The target is a bacterial transglycosylase-like protein with an SLT domain.

Target sequence: MVDVPPSIPLPTCMIEAANLYHIPLRGFLALWLTEGGKPGMKNKNKNGTYDYGAFQVNTIWADKLLADFGVKAEQLQNDFCASAYASAYILKYNIILERGDFWQGVGRYHSNTPARKAWYIGQVYQNSLRF

Starting binder sequence: MSLQDLMTPEEKELQKKILALVEEWFILGNFTPEMKELEEKFDKIIEKYGKDMLLNASKASSKMVNVKNRR

Predicted complex (target, then binder):
């Protein structure tokens, strides 16, 4: 019996969101694990913004999604699939801003501050090694 | 309504091709030339479906499916 990688149960909508934006699913799962979010969650940051829901979408991005597409922060907070699609869109947006550099896009998902960006990249990378 | 239900066979084939390259991109950290070419074509799919999928994501399936670890 050769070492076969274990299977991981994932919500269909998360997989579909990753597929739509062609985000590496392993990287996207690692991002979710790093955020540690769940539906209903609303975490206050030191700067007065909030992180909403399963993928911890920040107020700044939630405001952009509302303005551009009509997606409400309540959906991001309470609906797993809404949070997953929003997160995948945001990650793709940041990867494009970083000219296709996946890990720089991951870092920008969290912060534009270089030290926080580097820290976040490290966390997501370490979590990606778990599967 | 899933994205797979809305996509044409041609769009599905394109998605399959780019997803096959995504792991290499993940490891390398930057688009390969092949991914850049496919990305431009796939951007039309995102443009076609992306807004509606974002707005209607609450209607998407949260059914769990097993995915192989692909490290």
């Amino acid at each position: 019996m050769v070492d076969v990688p274990p299977s991981i149960p994932l919500p269909t909508c998360m997989i579909e969101a990753a597929n739509l934006y062609h985000i590496p699913l392993r990287g996207f799962l690692a991002l979710w694990l790093t955020e540690g979010g769940k539906p209903g969650m609303k975490n206050k940051n030191k700067n007065g913004t909030y992180d909403y829901g399963a993928f911890q979408v920040n107020t700044i991005w939630a405001d952009k999604l509302l303005a551009d597409f009509g997606v409400k922060a309540e959906q991001l907070q309470n609906d797993f699939c809404a949070s997953a699609y929003a997160s995948a869109y945001i990650l793709k947006y940041n990867i494009i801003l970083e000219r296709g550099d996946f890990w720089q896009g991951v870092g920008r998902y969290h912060s534009n501050t270089p030290a926080r960006k580097a820290w976040y990249i490290g966390q997501v990378y370490q979590n990606s090694l778990r599967f | 309504m899933s994205l797979q239900d809305l996509m044409t066979p041609e769009e599905k084939e394109l998605q399959k091709k780019i997803l096959a390259l995504v792991e290499e991109w993940f490891i390398l950290g930057n688009f390969t030339p092949e991914m850049k070419e496919l990305e431009e074509k796939f951007d039309k799919i995102i443009e076609k479906y992306g807004k509606d999928m974002l707005l209607n994501a609450s209607k998407a399936s949260s059914k769990m499916v097993n995915v192989k670890n692909r490290r």

None of these binders has been made or tested, so every structure and every effect on binding is a prediction.

## Variant 1: M53F

What does M53F, in the binder's second helix, do to the starting design?

Computed binding stays about the same. M53 rests against target L20 and Y85, whereas the phenylalanine only grazes L20. Nearby, binder L55 gains a contact with target V71, and binder L54 loses one with target Y89. The rigid ring seems to redistribute the hydrophobic packing without improving it, and the starting sequence remains the best design so far.

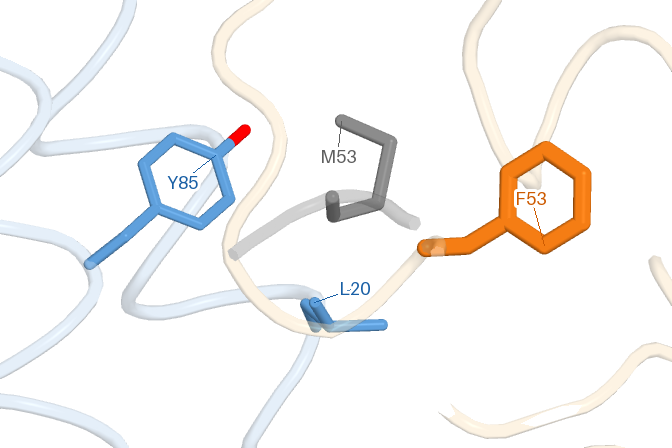
M53F beside target L20 and Y85, with the old side chain in gray, the new one in orange and target residues in blue. These views use one predicted model apiece and draw its polar contacts as dashes; the text goes by what most predictions agree on, which may be fewer bonds.

## Variant 2: V65L

How does V65L, in the binder's strand, affect the complex?

The variant is predicted to bind worse. V65 forms a backbone hydrogen bond with target L10, but with leucine the binder cannot be placed reliably. Leucine offers the same backbone groups, so the cause may be shape: β-branched valine is better suited to an extended strand. V65 stays.

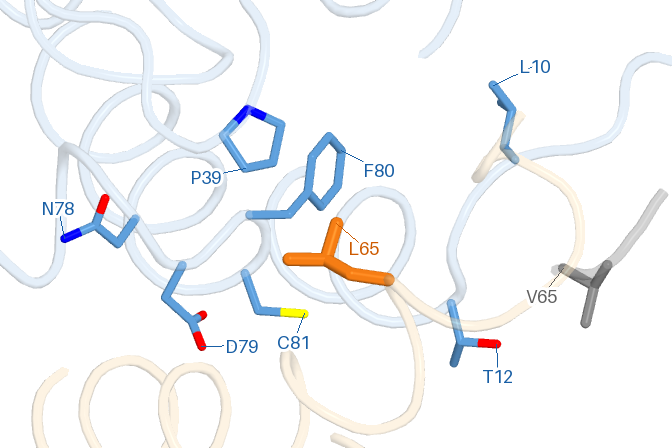
V65L laid onto the earlier design's pose, near target L10, T12, F80 and C81.

## Variant 3: M64Y

What follows when M64Y puts an aromatic ring on the same strand?

The modelled interface deteriorates. M64 lies along target P9, L10 and P11, while the tyrosine variant has no well-defined binding position. A flexible methionine can plausibly follow this nonpolar, proline-rich stretch more closely than a rigid ring can. The mutation is dropped.

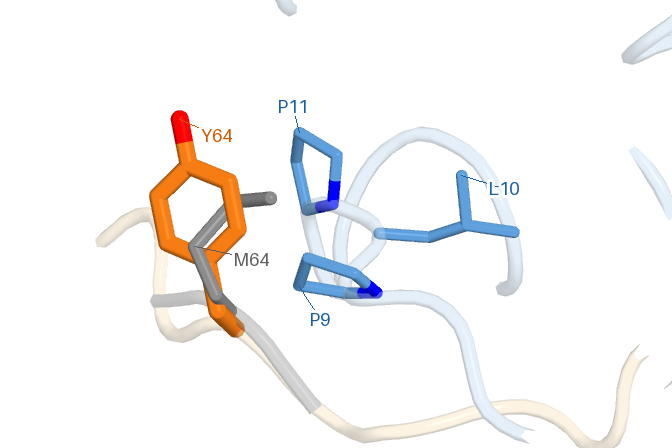
M64Y with target P9, L10 and P11.

## Variant 4: N69W

How does N69W, in the binder's C-terminal loop, compare with the best design so far?

It comes out about level in the prediction. N69 touches target P5, P6 and F131 and forms a backbone hydrogen bond with P6. Tryptophan keeps F131 but trades the prolines for target I8, L10, L25, R26 and L29, while binder K68 meets target S7. The new, largely hydrophobic contacts may only offset the lost hydrogen bond and proline packing. N69 is retained.

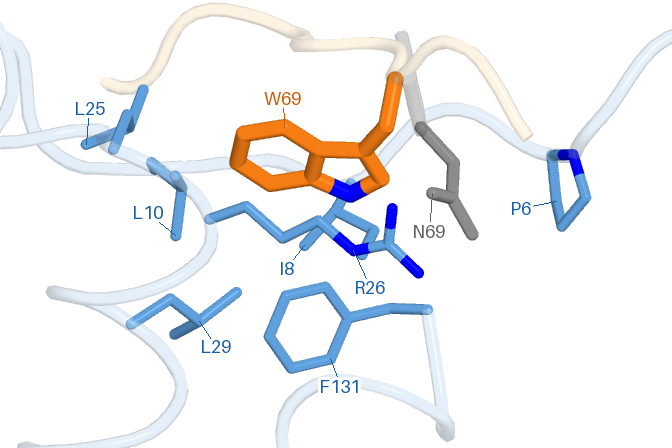
N69W among target P6, I8, L10, L25, R26, L29 and F131.

## Variant 5: F26E

What is the effect of F26E, in the binder's first helix?

Computed binding goes down sharply. F26 nestles among target P24, R26, G27, F102 and W103, and the glutamate variant yields no dependable model of the complex. Although target R26 could in principle pair with an acid, this patch is largely nonpolar, so exchanging a ring for a charge probably costs both packing and hydration. F26 is kept.

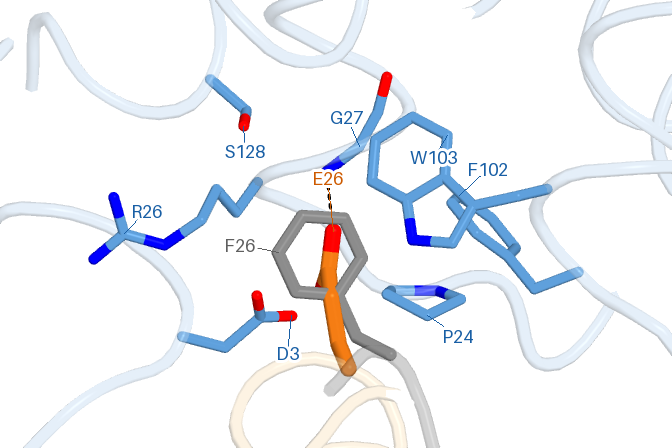
F26E with target P24, R26, G27, F102 and W103.

## Variant 6: F31Y

F31Y adds a hydroxyl group in the loop between the binder's helices. What happens?

Predicted binding is essentially unchanged. F31 leans on target G100. Tyrosine preserves that contact and adds a hydrogen bond to target K92 and a backbone hydrogen bond with G100. These bonds bring no clear gain, perhaps because they replace similar bonds to water. The mutation is not carried forward.

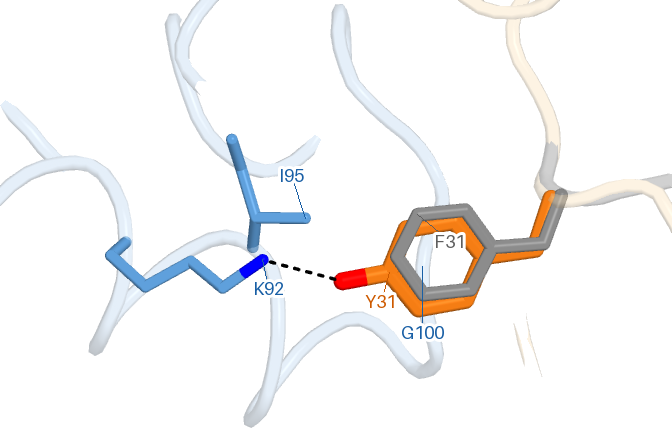
F31Y near target K92, I95 and G100.

## Variant 7: G29Y

How does the same loop respond to G29Y?

The mutation is predicted to destabilize the complex severely. G29 makes a backbone hydrogen bond with target F102, and with tyrosine the binder's placement becomes uncertain. Glycine can adopt backbone angles and close approaches that other residues cannot, and the loop may need that freedom to reach the target backbone. G29 stays.

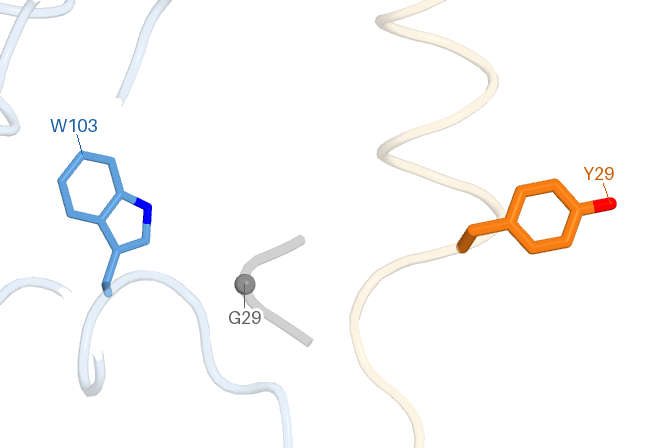
G29Y laid onto the earlier design's pose, beside target W103.

## Variant 8: E39K

What does reversing a charge with E39K, in the binder's second helix, do?

The variant comes out far behind in the prediction. E39 sits against target H22, hydrogen-bonds to it and forms a salt bridge with target K92. The lysine variant has no reliable bound arrangement. A likely reason is that attraction to K92 turns into repulsion, with the bond to H22 disturbed as well. E39 is retained.

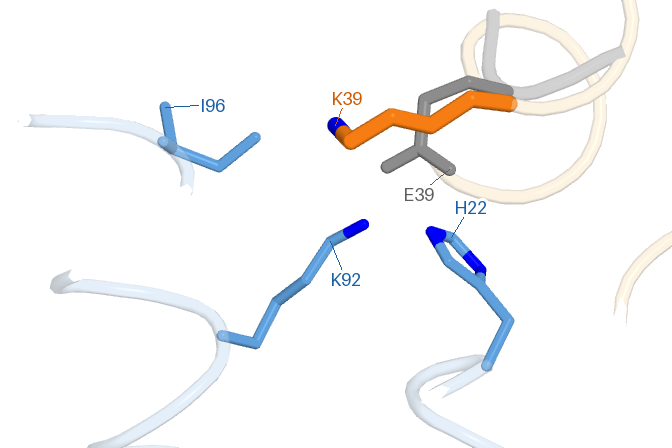
E39K laid onto the earlier design's pose, with target H22, K92 and I96.

## Variant 9: L19D

How does L19D, in the binder's first helix, fare?

It is predicted to bind much worse. Binder L19 presses against target N19, while the aspartate variant cannot be positioned with confidence. A polar partner does not necessarily call for a charged neighbor: aspartate probably covers less surface and is costly to withdraw from water. The mutation is discarded.

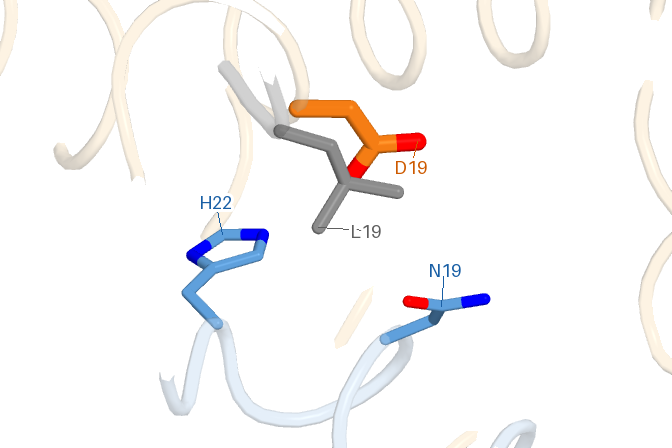
L19D beside target N19 and H22.

## Variant 10: S58K

What comes of S58K, in the binder's second helix?

Computed binding goes down. S58 makes only glancing contact with target Q75 and D79. Lysine might be expected to pair with D79, but the prediction is too uncertain to show where the variant sits. The long side chain may lack room, though the contacts do not settle this. S58 stays.

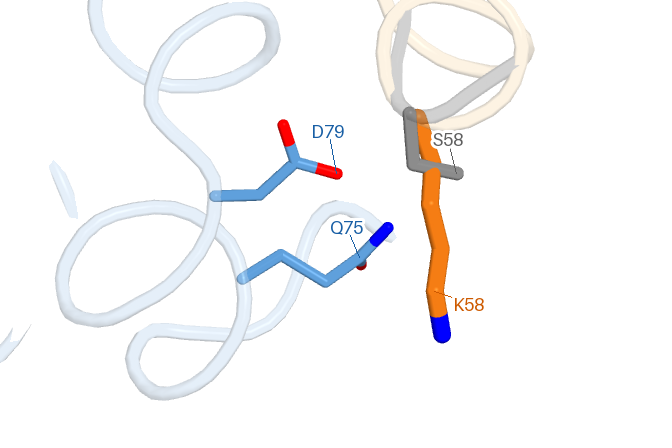
S58K near target Q75 and D79.

## Variant 11: M64E

What happens when M64E places an acid on the binder's strand?

The variant comes out behind in the prediction. Unlike methionine, which covers target P9, L10 and P11, glutamate makes no consistent contact. Binder V67 also loses target L25 and binder L54 loses target Y89, although binder Q15 gains a hydrogen bond to target H22. Taken with M64Y, this suggests a need for a side chain that is both nonpolar and flexible. M64 is kept.

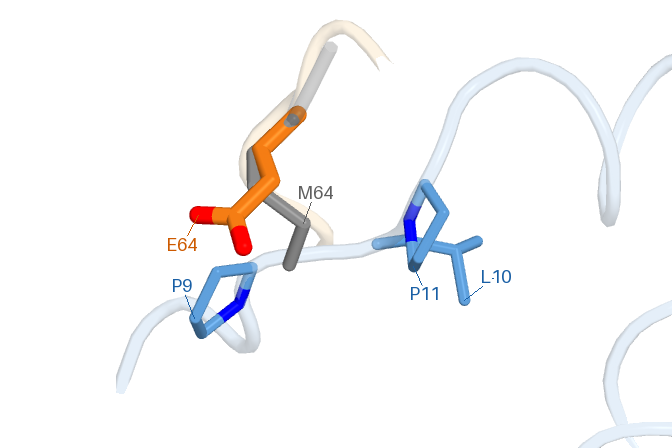
M64E alongside target P9, L10 and P11.

## Variant 12: G50I

G50I adds a branched side chain to the binder's second helix. With what result?

The modelled interface deteriorates greatly. G50 only brushes target L20 and Y21, and the isoleucine variant has no clear binding position. The helix probably passes too close to the target here to admit a bulky group, so a residue with little contact can still matter. G50 remains.

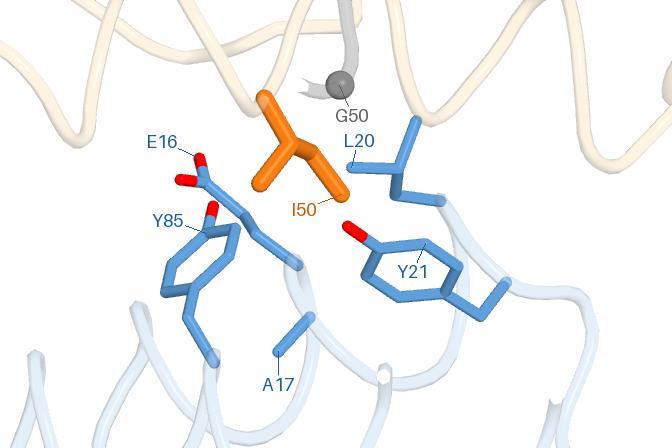
G50I laid onto the earlier design's pose, near target L20, Y21 and Y85.

## Variant 13: F31N

How does F31N, in the loop between the binder's helices, change the prediction?

Computed binding goes down steeply. F31 touches target G100, but with asparagine the bound arrangement is unresolved. Since tyrosine is tolerated here, the trouble may be the loss of nonpolar bulk, which could support either the contact or the loop's own shape. The mutation is dropped.

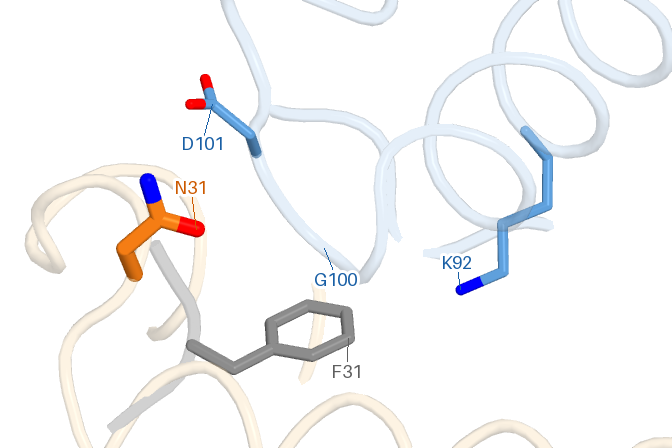
F31N laid onto the earlier design's pose, with target K92, G100 and D101.

## Variant 14: L3Y

What does L3Y do near the binder's N terminus?

The modelled interface improves. L3 contacts only target L20, whereas tyrosine lies against both E16 and L20 and hydrogen-bonds to their backbone. Binder S2 also gains a hydrogen bond to target E16, while binder N30 loses contact with target D101. The ring seems to preserve leucine's hydrophobic role while the hydroxyl adds a polar anchor. L3Y is carried forward in the new best design so far.

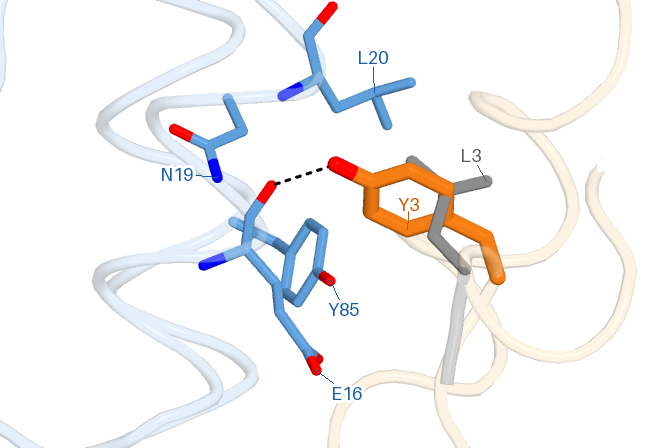
L3Y with target E16, N19, L20 and Y85.

## Variant 15: F31L

With L3Y in place, how does the loop mutation F31L compare?

It is predicted to bind better. In this background F31 has no consistent target contact, whereas leucine settles against target G100. Binder M53 loses its contact with target L20. Leucine may fit the loop more easily than either aromatic residue while supplying the nonpolar bulk that asparagine lacks. The best design so far is now L3Y/F31L.

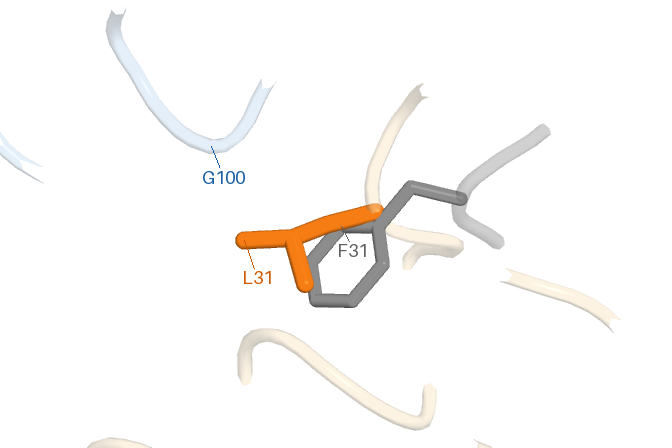
F31L beside target G100.

## Variant 16: Q15Y

What is the result of adding Q15Y in the binder's first helix?

The variant falls far behind in the prediction. Q15 hydrogen-bonds to the backbone of target N19, and tyrosine touches that residue without making the bond. Binder A57 loses target C81 and binder N69 loses packing with target P6, although binder M53 regains target L20. The glutamine amide appears to supply a precisely placed bond that a ring cannot replace. Q15 stays.

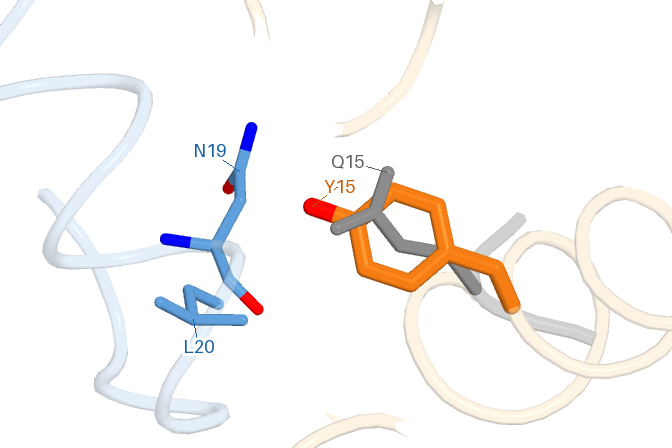
Q15Y near target N19 and L20.

## Variant 17: V67I

How does V67I, in the binder's strand, affect the complex?

Computed binding holds about steady. Both residues form a backbone hydrogen bond with target I8 and touch target L10 and L25. Isoleucine exchanges side-chain contact with target I15 for contact with I8. Both are hydrophobic and β-branched, which probably makes them near equivalents here. V67 is retained.

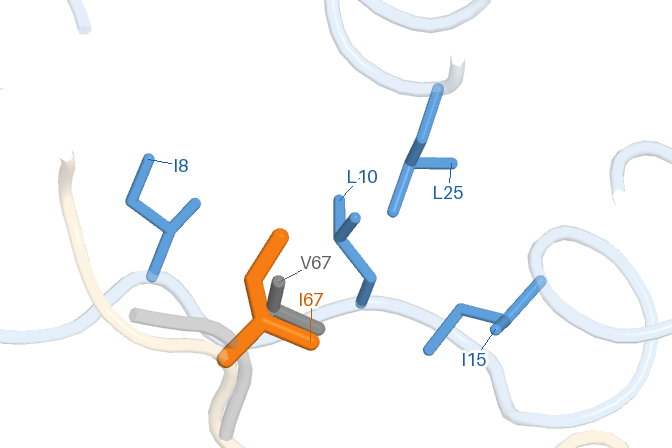
V67I among target I8, L10, I15 and L25.

## Variant 18: L19Q

What happens when L19Q puts a neutral amide in the binder's first helix?

The mutation is predicted to destabilize the complex. Leucine and glutamine both lie against target N19, so the contacts alone do not explain the decline. Together with the larger loss for L19D, it suggests that this position prefers a nonpolar side chain. L19 is kept.

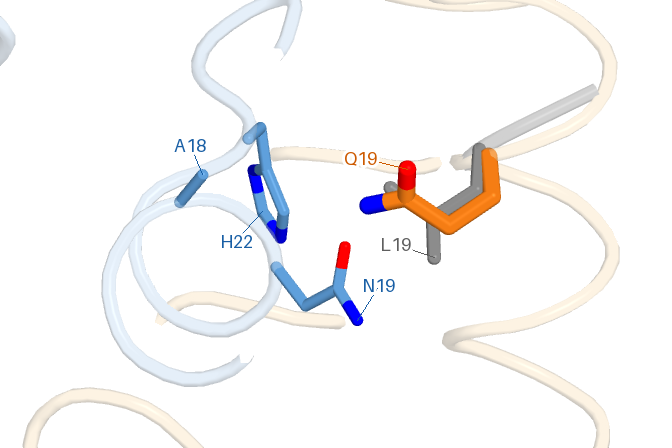
L19Q with target A18, N19 and H22.

## Variant 19: V22D

How does V22D, also in the binder's first helix, fare?

Computed binding goes up. Binder V22 touches target H22 and P24. Aspartate keeps the P24 contact and hydrogen-bonds to H22. Binder W25 now reaches target H22, the backbone of binder G50 bonds to target Y21, and binder M53 regains target L20, while binder F26 loses target P24. The carboxylate probably pays for leaving water because the histidine offers a well-placed partner. V22D is carried forward.

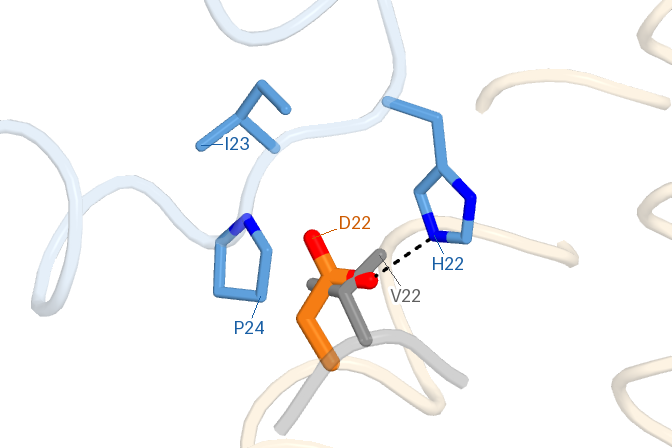
V22D beside target H22, I23 and P24.

## What the predictions favor

The best design overall is L3Y/V22D/F31L. It is predicted to bind far better than the start, and its interface is modelled with confidence.

Final sequence: MSYQDLMTPEEKELQKKILALDEEWFILGNLTPEMKELEEKFDKIIEKYGKDMLLNASKASSKMVNVKNRR

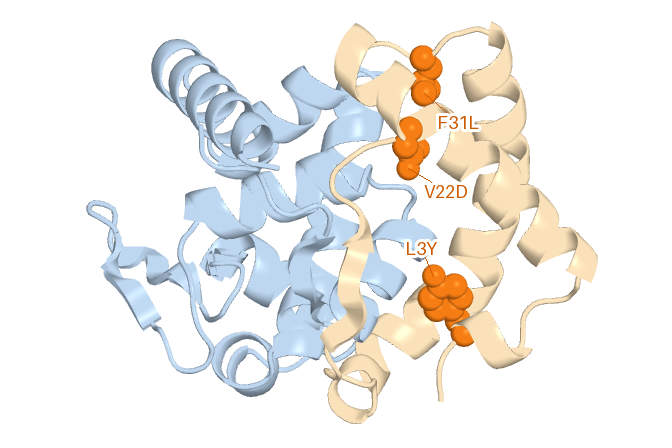
The whole final complex, with the target in pale blue, the binder in pale orange and the side chains of L3Y/V22D/F31L as orange spheres.

The predictions favor aromatic residues at binder positions 25 and 26, where tryptophan and phenylalanine cover the patch around target F102 and W103. The adjoining loop does best with glycine at 29 and leucine at 31. Along the target helix bearing E16, N19 and L20, the preferred binder residues are tyrosine at 3, which combines packing with hydrogen bonds, glutamine at 15, which bonds to the target backbone, and nonpolar leucine at 19.

Acidic side chains are favored where they have specific partners: binder D22 and E39 both hydrogen-bond to target H22, and E39 also pairs with target K92. The binder's second helix presents M53, L54 and A57 to the hydrophobic surface around target Y85, with small residues preferred at 50 and 58. Its strand pairs with the backbone of target I8 and L10, and is well served by flexible methionine at 64, valine at 65 and either valine or isoleucine at 67.

The predictions argue against acids at binder positions 19, 26 and 64, lysine at 39 or 58, and polar amides at 19 or 31. They also disfavor bulky replacements for G29 and G50, tyrosine at 15 or 64, and leucine at 65. New contacts alone, as with F31Y and N69W, do not guarantee better computed binding.